# Side-chain swaps in a nanobody against the ribonuclease P protein

The target was the ribonuclease P protein component from Chloroflexota.

Target sequence: MHRDLRLRKNSDFQRVRQAGKSVANQLLVLVHAANAEGQSRFGFAVGKKLGGAVERNKIKRRLREQVRLHLRANRLRGGVDVIIIARPGARGTDHNALTRALDDLIRRAGLWQGEKG

Starting nanobody, numbered sequentially along the chain: DVQLVESGGGLVQAGGSLRLSCAASGFTFSKYSMYWGRQAPGKGREWVSGIFAYRGATAYASSVKGRFTISRDNAKNTLYLQMNNLKPEDTALYYCVKNKKVINLDNPDDDNNFYWGQGTQVTVSS

This is the structural model for those sequences.
């Protein structure tokens, strides 16, 4: 069973952008809002200044893969819609830096399984 | 109030080194990712280096990787940038930078998403 849950509808993206809470570092912004779905859903966006379509899609795929790994390992709590937005600083960063940037924001947003106590 | 005060800039010959410091106050320093940015004459601000709050991981712009080292001392609320093998292209006003709590998601790299220090001038002569 594939546990990679995607936030795809434009209306859901807009709801999370408007009503959600954000945390940020130099590479990423993470926005999150509670949902009524039970399971957490993940959307990915890349700022226009980051680069062309090839570069933007490459960054999205790297972020998707990290979220998939966390979901497969059951590390992420449910009930939250999340958008992960790549900043221009993410262009050309190595895999470990991007992974650590994402994990930094997951922790600061309280999205690890069991952290909300 | 958030305060970011940079120091350590100056005039140095190409190939030389400088160490910048940023004294931070008005927030819990250890809980925030911190950054260095710079602005060369007649150009926009650009990202240089960052250090994350969680586990202290670092990242660098490609133009400075291998030459600059970012670090932090959470006990002293101080951010550092060690700059080696300086080039004339590194001439700029260097800023200590922190994200604001609320981010404009339509333009996440807008200067208004950040607190900026006053800057410290680095001038590299050829």
């Amino acid at each position: 069973m594939h546990r990679d849950l995607r936030l795809r509808k434009n209306s859901d993206f807009q709801r999370v952008r408007q009503a959600g809470k954000s945390v940020a570092n130099q590479l990423l912004v993470l926005v999150h809002a509670a949902n009524a779905e039970g399971q957490s859903r993940f959307g990915f966006a890349v700022g226009k200044k980051l680069g062309g379509a090839v570069e933007r899609n490459k960054i999205k795929r790297r972020l998707r893969e990290q979220v998939r790994l966390h979901l497969r390992a059951n590390r992420l709590r449910g009930g939250v819609d999340v958008i992960i937005i790549a900043r221009p600083g993410a262009r050309g960063t190595d895999h470990n830096a991007l992974t650590r940037a994402l994990d930094d924001l997951i922790r600061r947003a309280g999205l690890w399984q069991g952290e909300k106590g | 109030d958030v305060q970011l005060v940079e120091s350590g800039g100056g005039l140095v010959q190409a190939g030389g080194s400088l160490r910048l410091s940023c004294a931070a106050s008005g927030f819990t320093f250890s809980k925030y990712s911190m950054y260095w940015g710079r602005q060369a004459p007649g150009k926009g601000r650009e990202w240089v280096s960052g250090i994350f709050a969680y586990r202290g991981a670092t990242a660098y712009a490609s133009s400075v990787k291998g030459r600059f080292t970012i670090s932090r001392d959470n006990a002293k609320n101080t951010l550092y940038l060690q700059m080696n093998n300086l080039k004339p292209e590194d001439t700029a006003l260097y800023y200590c930078v922190k994200n604001k709590k609320v981010i404009n998601l339509d333009n996440p790299d807008d200067d208004n998403n950040f607190y900026w220090g006053q800057g410290t001038q680095v001038t590299v002569s050829s």

Nothing here was measured; all structures and outcomes are computed predictions.

## CDR2 and CDR3 at the target surface

The first candidate carried Phe52Leu and was predicted to bind far worse than the running best, at this point the starting design. In CDR2, Phe52 had rested against target Asn25, Gln26, Arg100, Ala101 and Asp104. With leucine, the binder could not be placed reliably, which suggested that a broad ring was needed to span this patch.

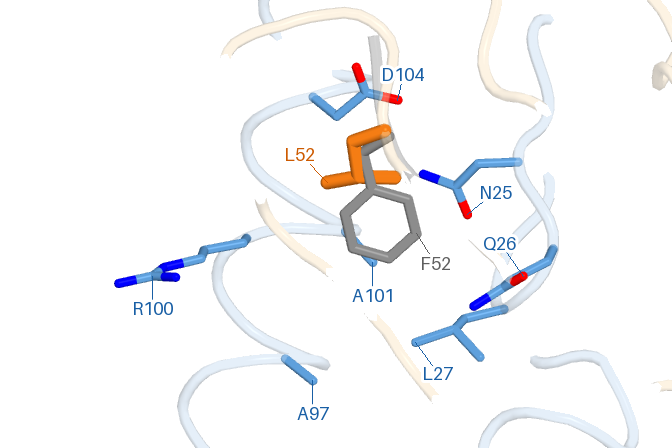
Phe52Leu overlaid on the earlier pose, with the old side chain gray, the new one orange and target residues, including Asn25, Arg100 and Asp104, blue. The close-ups each come from a single predicted structure, whose polar contacts are dashed; the text counts only contacts that most of the models share.

Asp109Leu was modelled as a large setback. The CDR3 aspartate had lain against target Pro88, and the candidate had no dependable binding position. A small polar residue may have suited the loop better, though that contact hardly explained so large a loss.

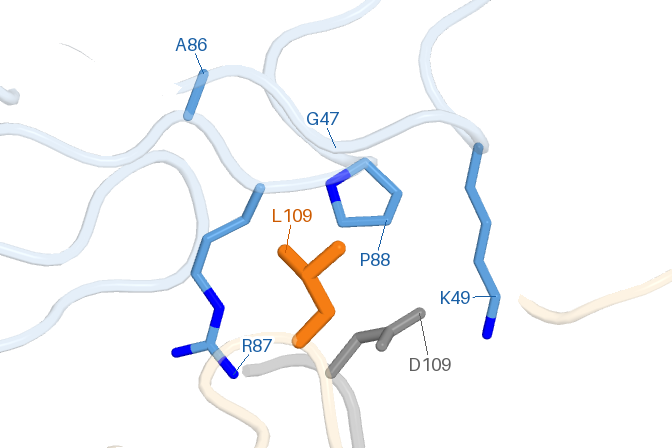
Asp109Leu beside target Gly47, Lys49, Arg87 and Pro88.

With Phe114Glu, predicted binding dropped steeply. This CDR3 ring had leaned on target Arg87. Glutamate might in principle have paired with the arginine, but no convincing complex emerged, so the flat surface probably mattered more than an opposite charge.

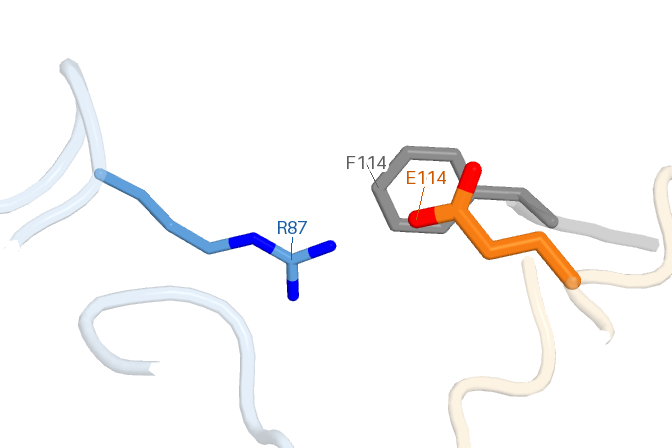
Phe114Glu overlaid on the earlier pose, beside target Arg87.

Ala53Leu appeared to improve modelled binding and became the running best. In CDR2, alanine had only grazed target Asp104, whereas the leucine's backbone hydrogen-bonded to it. Binder Asp109 also gained contact with target Lys49. Because the new bond came from the main chain, leucine may have helped by settling the loop.

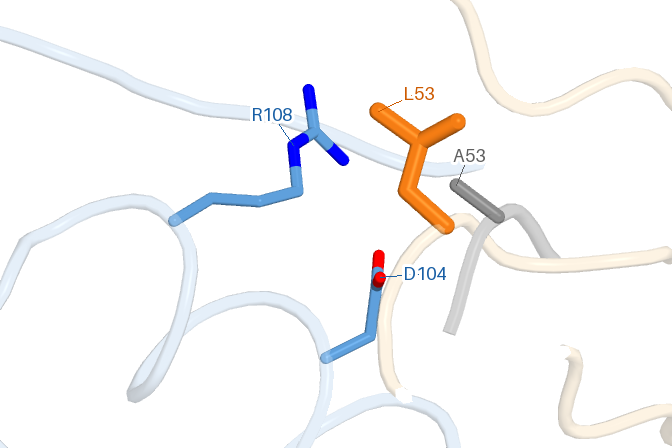
Ala53Leu near target Asp104 and Arg108.

Relative to the running best, Tyr54Arg was expected to bind far worse. The CDR2 tyrosine had covered target Asp103, Asp104, Arg107 and Trp112, with its backbone bonded to Asp104. Arginine left the binder's placement uncertain. Despite the nearby acids, losing the ring and bringing a positive charge toward target Arg107 were plausibly costly.

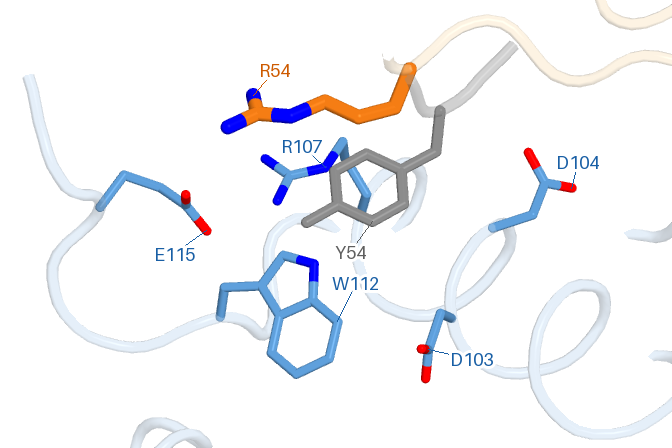
Tyr54Arg among target Asp103, Asp104, Arg107 and Trp112.

## Around target Gln26 and Arg87

Tyr35Ala was a predicted improvement and was carried forward. In CDR1, tyrosine had touched target Asn25 and Gln26, while alanine reached only Gln26. Less contact thus gave a better result, perhaps because the bulky ring had crowded this stretch of the target.

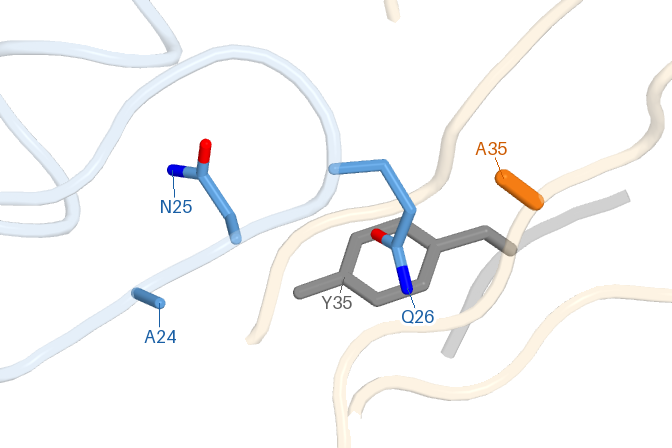
Tyr35Ala next to target Ala24, Asn25 and Gln26.

Given Asn99Glu, computed binding rose, and the swap joined the running best. The CDR3 asparagine had lain against target Asn25, hydrogen-bonding to its backbone and to target Arg87. Glutamate simply rested on target Ala24, and binder Leu53 lost a contact with target Arg108. In the binder's framework, however, Tyr60 gained a backbone-to-backbone hydrogen bond with target Asp94, and Ser62 bonded to the backbone of target Thr93. The benefit may have come from a shift in how the whole nanobody sat.

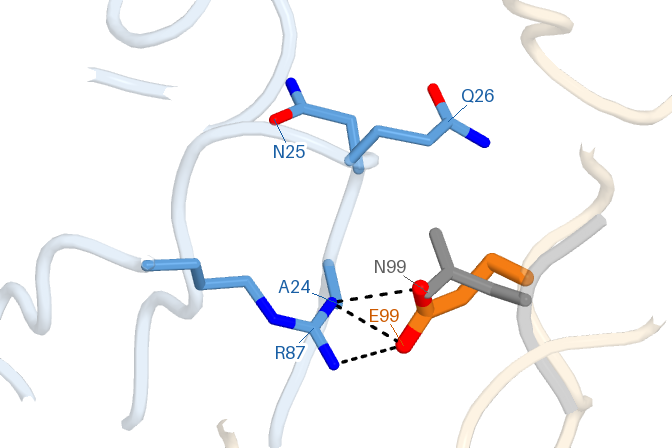
Asn99Glu with target Ala24, Asn25, Gln26 and Arg87.

Phe114Ile appeared to impair predicted binding and was set aside. Phenylalanine had by now reached both target Gln26 and Arg87, but isoleucine kept only Arg87. The newly gained framework bonds vanished, as did the bond from binder Pro108's backbone to target Arg87, while binder Trp47 picked up target Gln26. Hydrophobicity alone seemed a poor substitute for the ring.

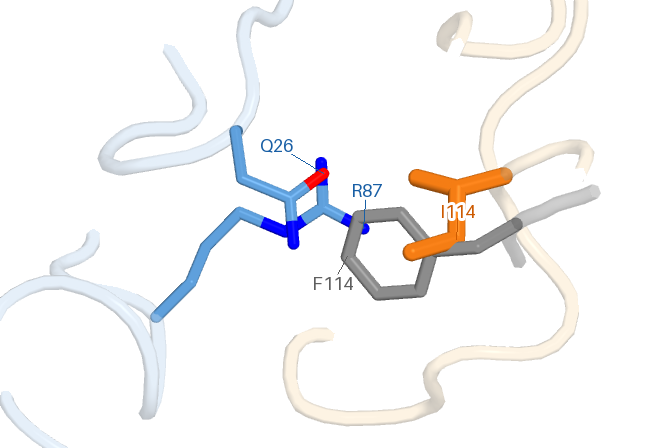
Phe114Ile beside target Gln26 and Arg87.

## Along CDR3

Compared with the running best, Asp106Glu was predicted to bind about the same and was not kept. Neither acid made lasting contact with the target, so the extra length presumably had little to act on.

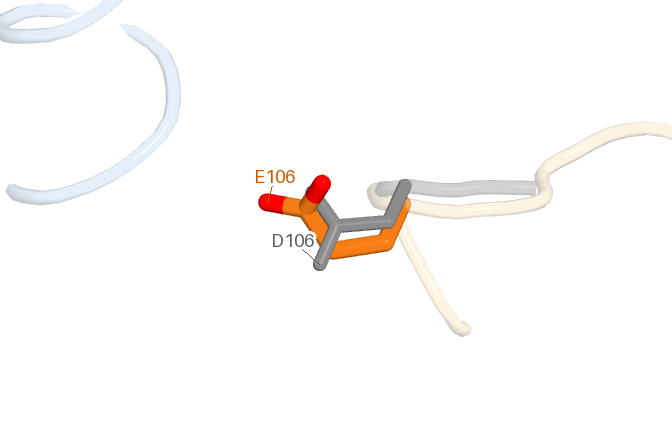
Asp106Glu, with no target residue near enough to be drawn.

Leu105Arg was computed to be a wash, and leucine stayed. Leucine had touched target Val31 and bonded through its own backbone to target Arg17. Arginine retained Val31 and instead hydrogen-bonded to the backbones of target Arg17 and Gly20. Its hydrocarbon stem probably stood in for leucine, with no net gain from the polar tip.

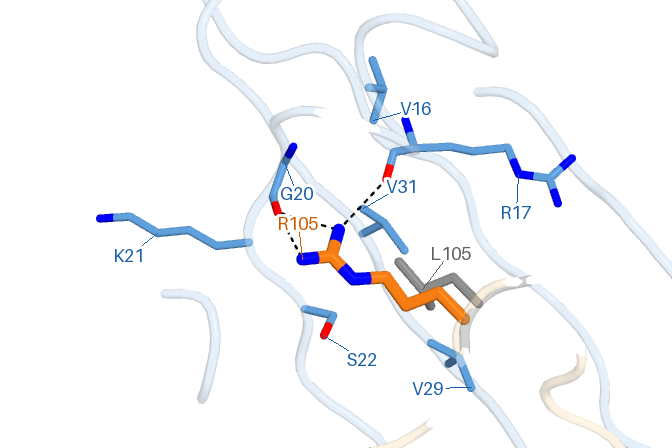
Leu105Arg near target Arg17, Gly20 and Val31.

Expected binding fell with Phe114Arg, which was discarded. Where the ring had lain against target Gln26 and Arg87, a positive charge now sat close to that arginine, making repulsion a likely contributor. Binder Asp109 also lost its hold on target Gly47, Lys48 and Lys49, although binder Trp47 gained target Gln26.

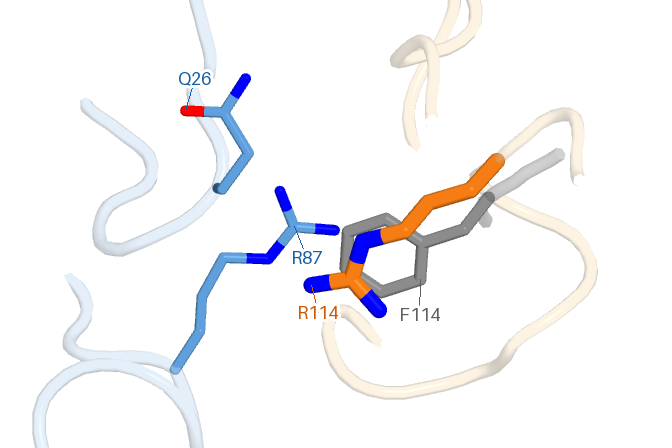
Phe114Arg beside target Gln26 and Arg87.

Val97His appeared to leave modelled binding unchanged and was not adopted. Both side chains only brushed target Gln26. Elsewhere, the backbone of binder Met34 bonded to that glutamine and binder Leu53 met target Arg108, while binder Asp109 lost its bond to the backbone of target Lys48. These changes may have cancelled out.

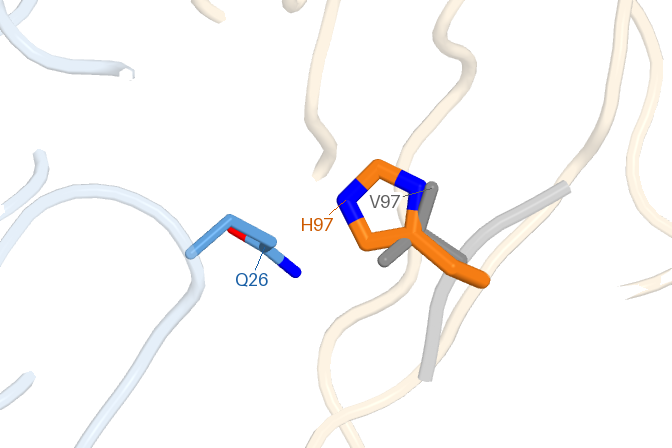
Val97His near target Gln26.

## The target helix around Asp104 and neighbouring surfaces

Relative to the running best, Leu53Ser was predicted to bind far worse, so leucine remained. Serine bonded to target Asp104 through its side chain, replacing leucine's backbone bond. Binder Ser62 lost its bond to target Thr93, and binder Trp47 gained target Gln26. Since alanine had also fared worse than leucine, bulk here may have helped position CDR2.

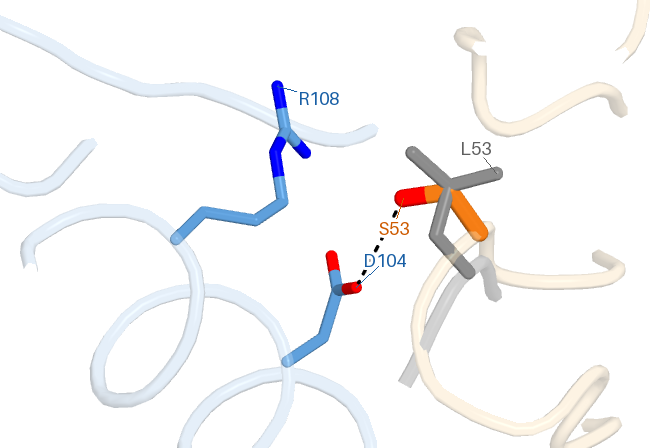
Leu53Ser near target Asp104 and Arg108.

Ala57Arg was a wash in the prediction and was left out. Like alanine, this CDR2 arginine touched target Arg100, and it added a salt bridge to target Asp103. Meanwhile, binder Asp109 let go of target Gly47 and Lys48. That loss may have offset the bridge, and surface salt bridges often contribute little because water competes for the charges.

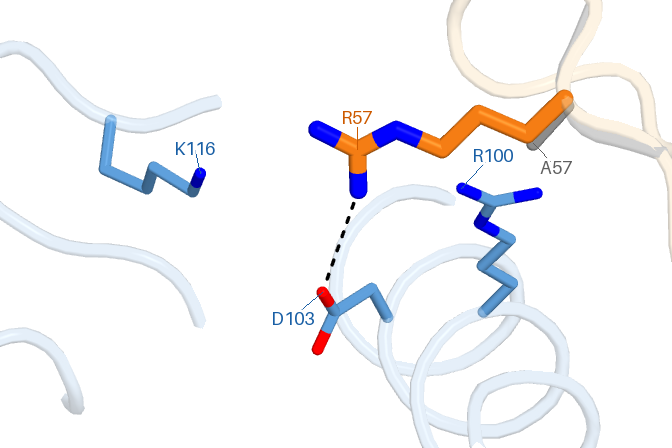
Ala57Arg with target Arg100, Asp103 and Lys116.

With Pro108Ile, computed binding stayed level, and proline was retained. In CDR3, proline had touched target Ile85 and bonded through its backbone to target Arg87. Isoleucine lost that bond but reached target Val29 as well as Ile85, apparently an even trade of polar for hydrophobic contact.

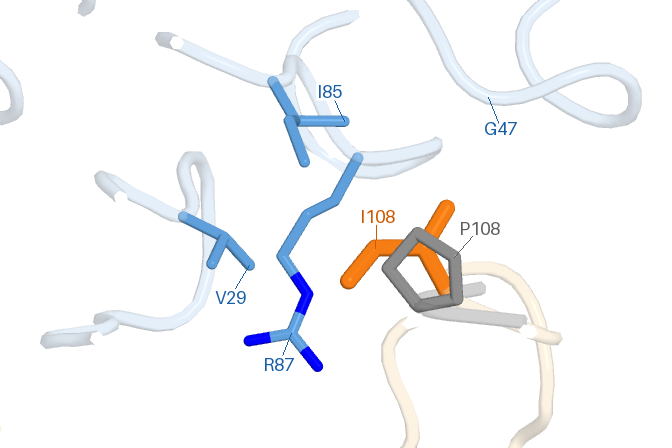
Pro108Ile among target Val29, Ile85 and Arg87.

Ala35Tyr appeared to impair predicted binding severely and was rejected. The restored CDR1 tyrosine reached target Asn25 as well as Gln26, but binder Tyr60 and Ser62 lost their respective bonds to target Asp94 and Thr93. Binder Trp47 also exchanged target Gly89 for Gln26. This supported the idea that bulk at position 35 kept the framework from seating closely.

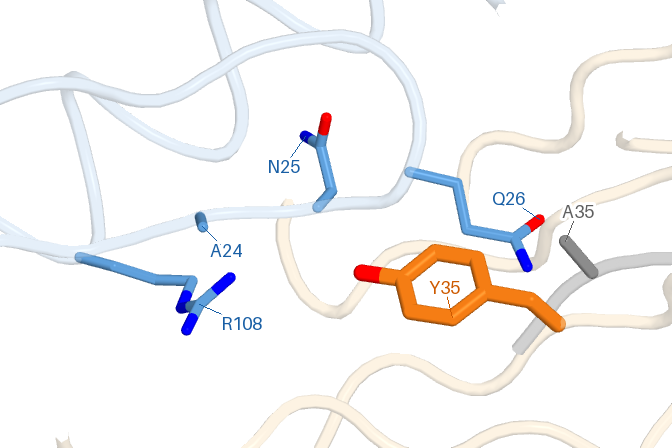
Ala35Tyr next to target Ala24, Asn25 and Gln26.

Against the running best, Phe52Tyr was expected to bind worse and was not kept. The CDR2 ring still touched target Asn25, Arg100, Ala101 and Asp104. Binder Ser33 gained a hydrogen bond to target Asp104, and binder Val97 met target Gln26. However, the same Tyr60 and Ser62 framework bonds disappeared, and binder Asp109 lost target Gly47. Accommodating the hydroxyl may have nudged the binder out of position.

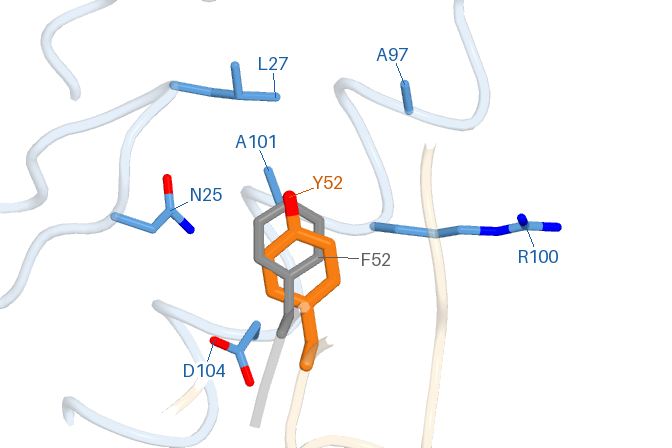
Phe52Tyr among target Asn25, Arg100, Ala101 and Asp104.

## The whole interface

The best design overall was Tyr35Ala + Ala53Leu + Asn99Glu. It had a confidently modelled interface and was predicted to bind far better than the start.

Final sequence: DVQLVESGGGLVQAGGSLRLSCAASGFTFSKYSMAWGRQAPGKGREWVSGIFLYRGATAYASSVKGRFTISRDNAKNTLYLQMNNLKPEDTALYYCVKEKKVINLDNPDDDNNFYWGQGTQVTVSS

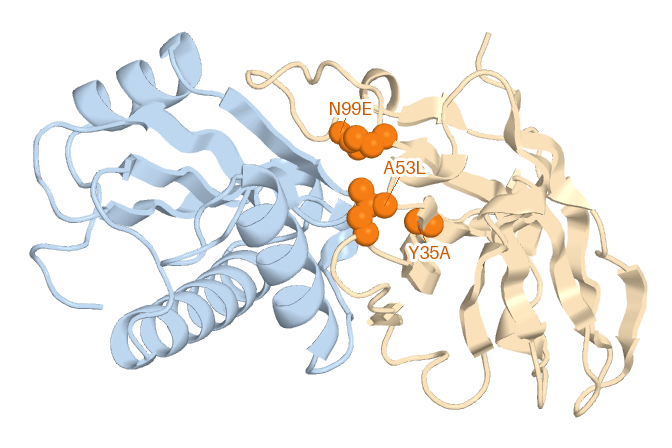
The whole final complex, with the target pale blue, the binder pale orange and the side chains of Tyr35Ala + Ala53Leu + Asn99Glu as orange spheres.

The predictions favored a binder anchored by aromatic rings: Phe52 and Tyr54 on the target helix around Asp104, and Phe114 against target Gln26 and Arg87. Around these, they preferred a small side chain at binder position 35, a bulky leucine at 53, glutamate at 99 and aspartate at 109. They also tended to favor a framework hydrogen-bonded to the target backbone at Thr93 and Asp94, an arrangement sensitive to swaps elsewhere.

Binder positions 57, 97, 105, 106 and 108 tolerated the swaps tried, but added bonds or contacts there brought no predicted gain. The changes to avoid were replacing the anchoring rings, adding a hydroxyl at 52, returning a large ring to 35, shrinking 53, putting leucine at 109 and placing either charge at 114.